# Side-chain changes in a minibinder against alkaline shock protein 23

The target was alkaline shock protein 23 from Bacillota.

Target sequence: MDGRTTISENVFIEVAREAMKKIEDVFREEKKGGLSGLTRIFAERFAPQIAVKKTEPGEGEGGPGTVSFEVKLTVVYGVKIPEVAGKVRERIITDVEALTGYKVEKVDIVIDRIVKPEEVQQEEKKEKPL

Starting minibinder: QNERRRRRGVYNVYRISWNGPDGTRISIEIKVPAGASPAEQRRELLEQYRLLAEERAQHPEYAEYYEKPIRRLERLLAQ

Predicted starting complex, target first:
């Protein structure tokens, strides 16, 4: 009858991580035929730090819980930081609300490090392409 | 032992927060080595300044979103 279960913080964190991977994948598709040498937005070896705060509805209150995010990112030098921040926020809201039914109250984006492209390129070339 | 714990005190971190496009809350963290000499601190601040100034120059449609952290760095460098 009542199938509602409390969604763990780990679920929200994993959905947000997957949203960021989707943003990276879209960025690569847009650049594969372009003139830019920049193929990455995020430095994979510096995994994002995601903090979640959820609020469940009060007892007897209908409707979904709410959730807020703080996402600390390491970005590659040369990206449009305000555009990337907006895309991360938008995708997290979309995916979290679609997959969990929770309402996203806010997403704060923190740029905690900017890395040079050669650091990212070394990550991509851990094994020579064949 | 000291090397394993330098990460806790390696940087003084300044966080500057503002609203970006569509109301997204954006912060940038500016890191200055905590144990650095004044000359080393200045070199780190200058490197961070150059990175942000170059980002602003490459993306003039977003220049206003870089102004706050750049102004903070300029004040620190003027000391």
């Amino acid at each position: 009858m009542d199938g509602r279960t409390t969604i763990s913080e780990n679920v929200f964190i994993e959905v947000a991580r997957e949203a960021m991977k989707k943003i990276e994948d879209v960025f690569r598709e847009e650049k594969k035929g372009g003139l830019s040498g920049l193929t990455r937005i995020f430095a994979e070896r510096f995994a994002p730090q995601i903090a979640v705060k959820k609020t469940e509805p009060g007892e007897g209150e209908g409707g979904p819980g709410t959730v807020s995010f703080e996402v600390k990112l390491t970005v590659v030098y040369g990206v449009k930081i305000p555009e990337v921040a907006g895309k991360v926020r938008e995708r997290i809201i979309t995916d979290v609300e679609a997959l969990t039914g929770y309402k996203v109250e806010k997403v704060d984006i923190v740029i905690d490090r900017i890395v040079k492209p050669e650091e990212v390129q070394q990550e991509e070339k851990k094994e020579k392409p064949l | 032992q000291n090397e394993r714990r330098r990460r806790r005190g390696v940087y003084n971190v300044y966080r500057i927060s503002w609203n970006g496009p569509d109301g997204t809350r954006i912060s940038i963290e500016i890191k200055v080595p905590a144990g650095a000499s004044p000359a080393e601190q200045r070199r780190e601040l200058l490197e961070q300044y150059r990175l942000l100034a170059e980002e602003r120059a490459q993306h003039p449609e977003y220049a206003e979103y870089y102004e706050k952290p750049i102004r903070r760095l300029e004040r620190l460098l003027a000391q």

All structures and binding outcomes here are predictions drawn from modeled interfaces, not measurements.

## I26L

I26L scored below the starting design, the first incumbent. On the binder's second strand, which paired with a target strand, isoleucine had packed against target A85. Leucine kept that contact and also reached target I109, so the contacts did not explain the drop. Isoleucine's branching near the backbone may have suited the strand better.

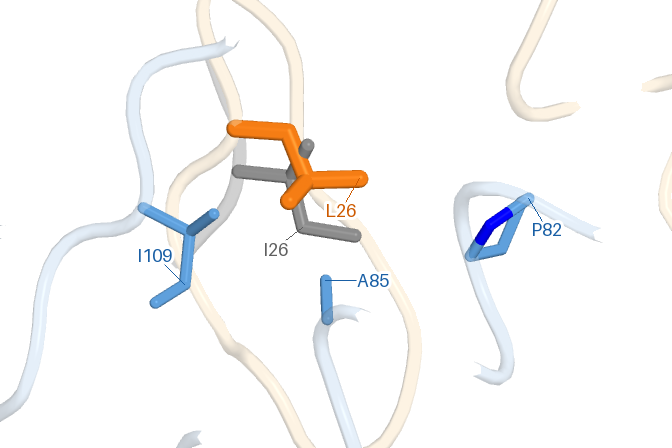
I26L is shown with the old side chain in gray, the new one in orange and target P82, A85 and I109 in blue. Dashes in these pictures mark polar contacts in a single prediction; the text counts only contacts that most of the models share.

## E55K

The E55K variant was predicted to bind worse than the incumbent. Glutamate, in the binder's first helix, had rested on target Y77 and hydrogen-bonded to the backbone of target G78. With lysine, the complex could not be modeled reliably. A positive charge may have been unwelcome in the neighborhood of target K80.

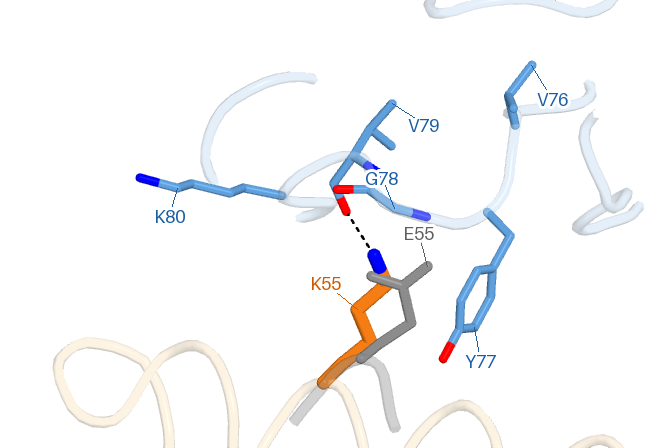
E55K is shown with target Y77, G78 and K80.

## T24W

T24W underperformed the incumbent in silico. Threonine, on the second strand, had fitted against target A85 and R89, whereas tryptophan touched only R89. Binder R25 also lost its packing on target D108 and its backbone hydrogen bond to target I109, suggesting that the bulky ring loosened this end of the strand pairing.

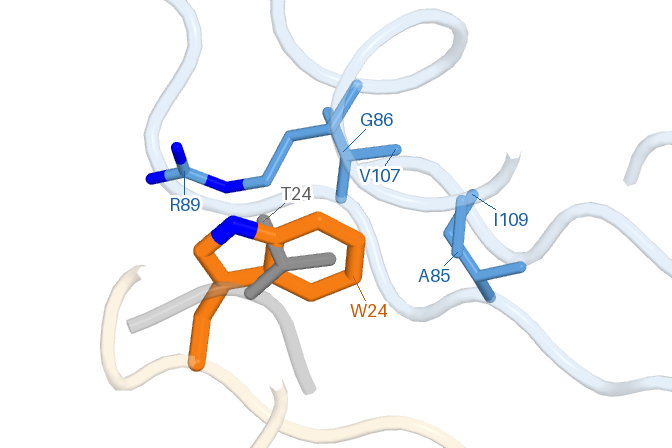
T24W is shown with target A85, R89 and I109.

## Y62R

Y62R was a poorer predicted binder than the incumbent. The tyrosine, in a binder loop, had lain against target K80 and P82. Arginine gave up that packing for a salt bridge with target E83, which apparently could not replace the broad surface of a ring.

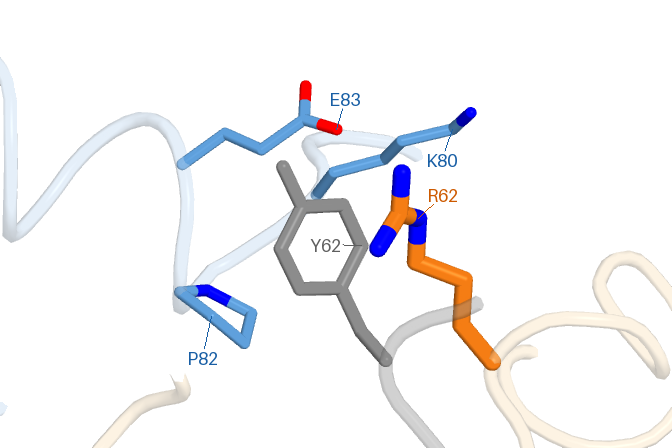
Y62R is shown with target K80, P82 and E83.

## R15A

With R15A, the design scored below the incumbent. From the binder's first strand, arginine had formed a salt bridge with target E70 and packed against target V110. Alanine made no lasting contact. Those interactions seemed to outweigh any repulsion between arginine and nearby target K72.

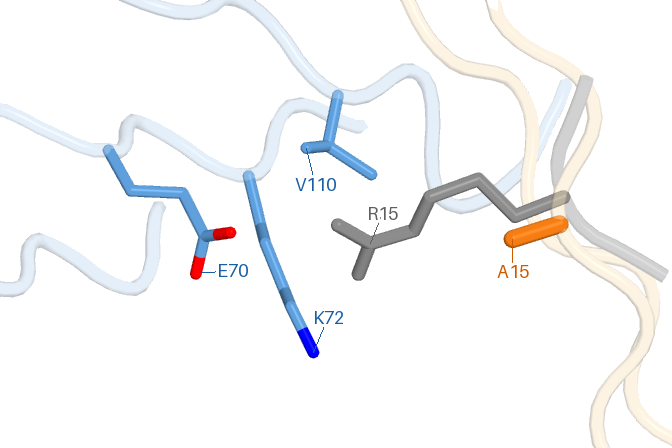
R15A is shown with target E70, K72 and V110.

## E55Y

E55Y scored about level with the incumbent, which stayed in place. Tyrosine retained glutamate's contacts, added packing against target G78, I81 and I114, and hydrogen-bonded to the backbone of target V79. Meanwhile, binder Y66 lost its packing on target P82, which may have offset the gains.

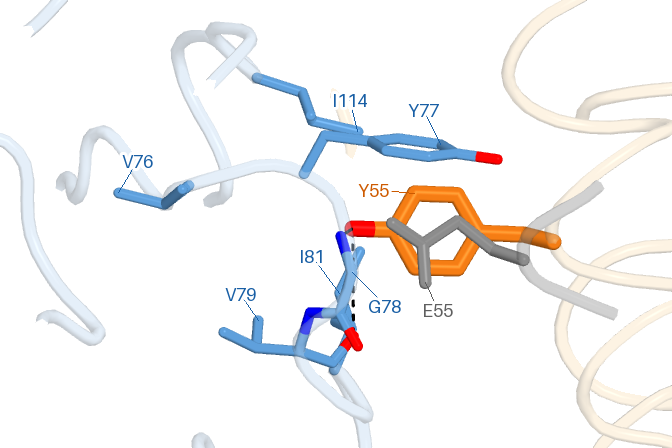
E55Y is shown with target Y77, G78, V79, I81 and I114.

## I26V

I26V was predicted to bind worse than the incumbent. Where isoleucine had packed against target A85, the shorter valine only grazed target I81, A85, I109 and I111. A new hydrogen bond from binder Q48 to the backbone of target I114 did not compensate. Since leucine had also fallen short, this hydrophobic patch probably favored both the length and the shape of isoleucine.

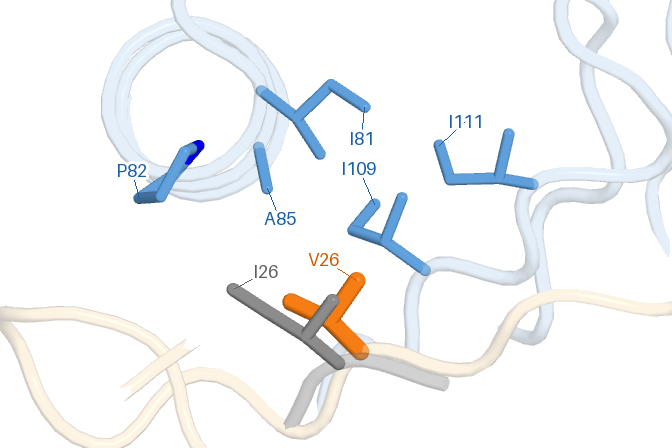
I26V is shown with target I81, A85, I109 and I111.

## Y65D

Y65D outperformed the starting design in silico and became the incumbent. Tyrosine, in the binder's second helix, had only brushed target P82, while aspartate packed against it. The shorter side chain may have allowed a closer fit, and aspartate often stabilizes the first turn of a helix. It formed no salt bridge with the target.

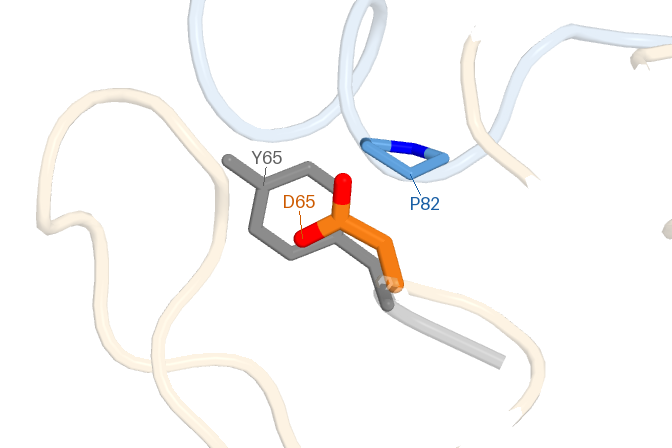
Y65D is shown with target P82.

## E55H

Added to Y65D, E55H gave a better predicted binder, and Y65D+E55H became the incumbent. Histidine preserved glutamate's packing on target Y77 and its hydrogen bond to the target G78 backbone, and also packed against G78. The gain came although binder Q58 stopped packing on Y77 and binder H59 lost its packing and hydrogen bond with target V79. A compact, mostly neutral ring may have fitted this loop better than lysine or tyrosine, though those were tested without Y65D.

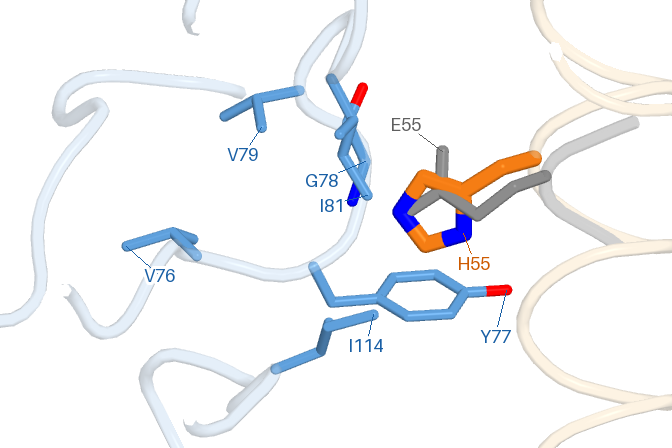
E55H is shown with target Y77, G78 and V79.

## Y66S

Y66S scored far below the incumbent. From the second helix, tyrosine had hydrogen-bonded to the backbone of target V79 and I81 while packing against target I81 and P82. The serine variant yielded no dependable bound structure. Serine also has a hydroxyl, but presumably lacked the reach and surface to do either job.

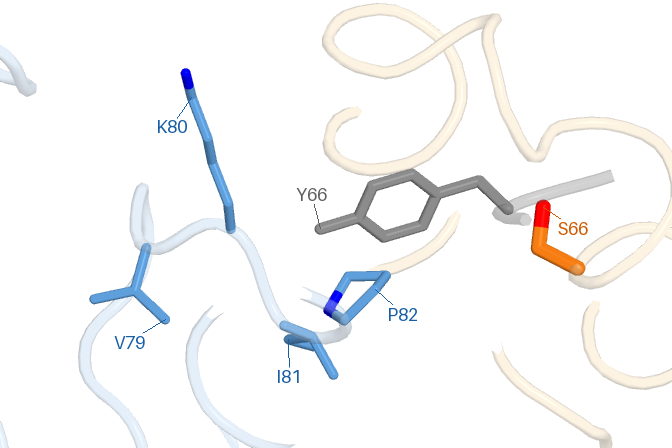
Y66S is shown with target V79, I81 and P82.

## Y66W

The Y66W variant was predicted to bind much worse than the incumbent. Tryptophan still packed against target I81, but lost tyrosine's hydrogen bonds and its contact with target P82. Binder H55 also let go of target G78. Together with serine, this suggested that the site needed both a ring of the right size and a hydroxyl at its tip.

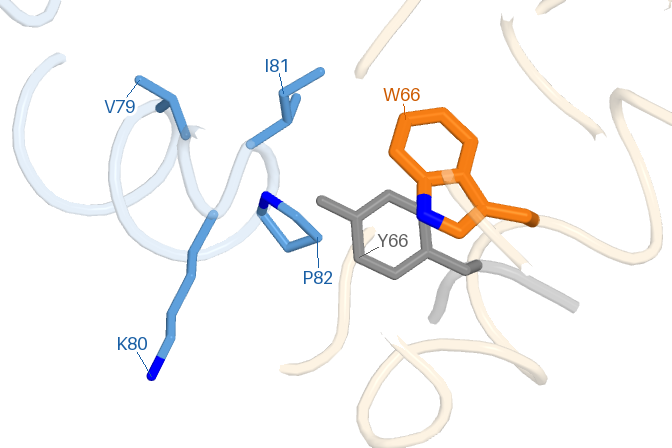
Y66W is shown with target V79, I81 and P82.

## E29K

In silico, E29K underperformed the incumbent by a wide margin. Glutamate, on the second strand, had formed a salt bridge with target K72, packed on target V110 and made a backbone hydrogen bond to target I111. Lysine left the binding arrangement uncertain. The charge reversal probably turned attraction to K72 into repulsion, despite the acidic target D112 nearby.

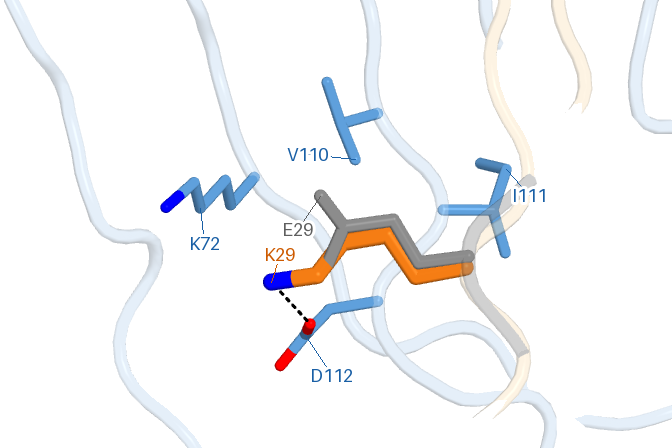
E29K is shown with target K72, V110, I111 and D112.

## E29L

E29L was a poorer predicted binder than the incumbent. Leucine kept the backbone hydrogen bond to target I111 and packed against target V110 and D112, but could not pair with target K72. Binder R15 no longer lay close to K72's like charge, yet that did not rescue the variant. The milder drop than with lysine was consistent with losing a salt bridge without adding repulsion.

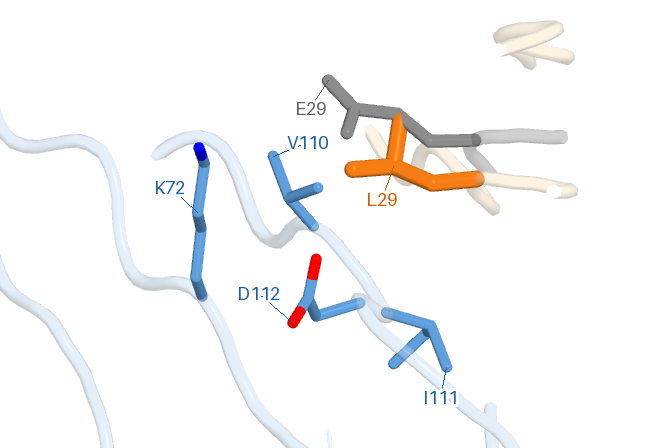
E29L is shown with target K72, V110 and D112.

## E61N

Predicted binding was far worse for E61N than for the incumbent. Glutamate, in a binder loop, had formed a salt bridge with target K80, whereas asparagine held no stable contact. Binder E54, H55 and Q58 gained contacts with target Y77 or V79, but binder K31 lost its salt bridge to target D112, and binder L51 and Y62 came off target Y77 and P82, respectively. The K80 pairing may therefore have helped position the whole binder.

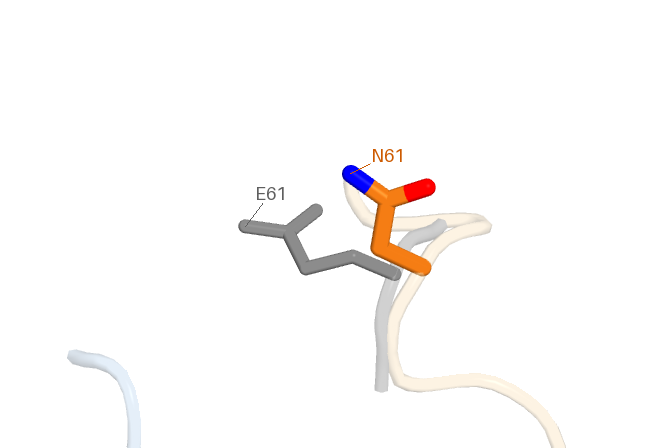
E61N is shown with the old binder laid onto the new pose and no target residue close enough to draw.

## H59Y

H59Y scored below the incumbent. Like histidine, tyrosine at this loop position hydrogen-bonded to the target G78 backbone and packed against target K80, and it added packing on G78. However, binder Q58 lost its hydrogen bond to target Y77, so the larger ring may have disturbed its neighbor.

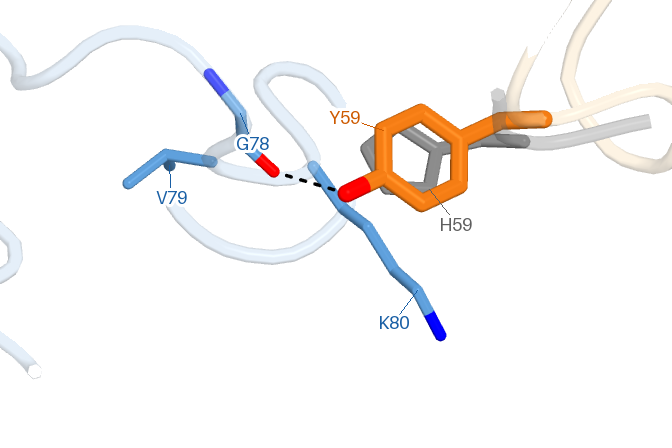
H59Y is shown with target G78, V79 and K80.

## R15A on Y65D+E55H

In this background, R15A was a much poorer predicted binder than the incumbent. Alanine again forfeited the salt bridge with target E70 and the packing on target V110. The lost contacts were the same as before and did not explain the larger penalty.

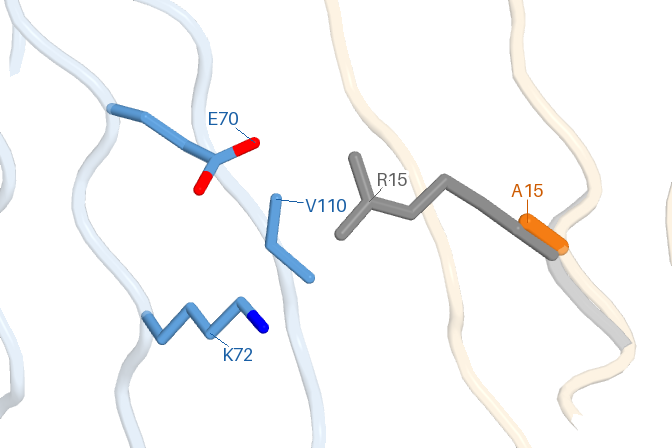
R15A is shown with target E70, K72 and V110.

## The resulting design and the target's preferences

The best design was Y65D+E55H, which scored far above the start and had a confidently modeled interface.

Final minibinder: QNERRRRRGVYNVYRISWNGPDGTRISIEIKVPAGASPAEQRRELLEQYRLLAEHRAQHPEYAEDYEKPIRRLERLLAQ

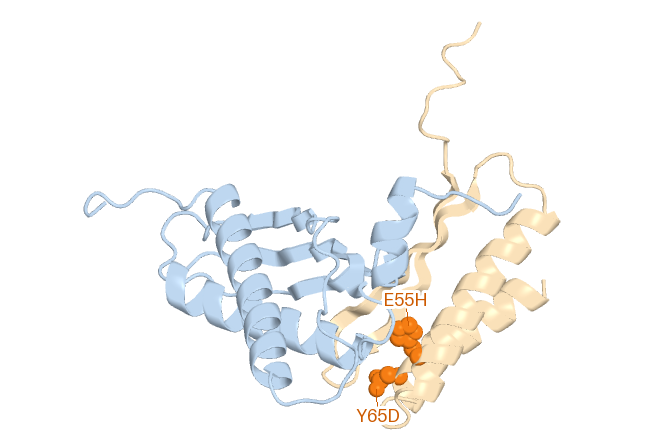
The final complex is shown with the target in pale blue, the binder in pale orange and the changed side chains, H55 and D65, as orange spheres.

The predictions favored a binder strand paired with the backbone of target I109 and I111, with a small residue such as threonine at binder position 24 and isoleucine at 26 against target A85. They also favored complementary charges: binder R15 for target E70, binder E29 for target K72 and binder E61 for target K80.

Along the target stretch from Y77 to P82, the models preferred histidines at binder positions 55 and 59 to bond with the G78 backbone. Around target P82, they favored tyrosines at binder positions 62 and 66 and aspartate at 65. The hydroxyl-bearing ring of binder Y66 appeared especially hard to replace.

The predictions argued against removing or reversing the paired charges, placing lysine at binder position 55 or arginine at 62, and using larger side chains at 24, 59 or 66. Added contacts were no guarantee of better predicted binding, particularly when neighboring residues lost theirs.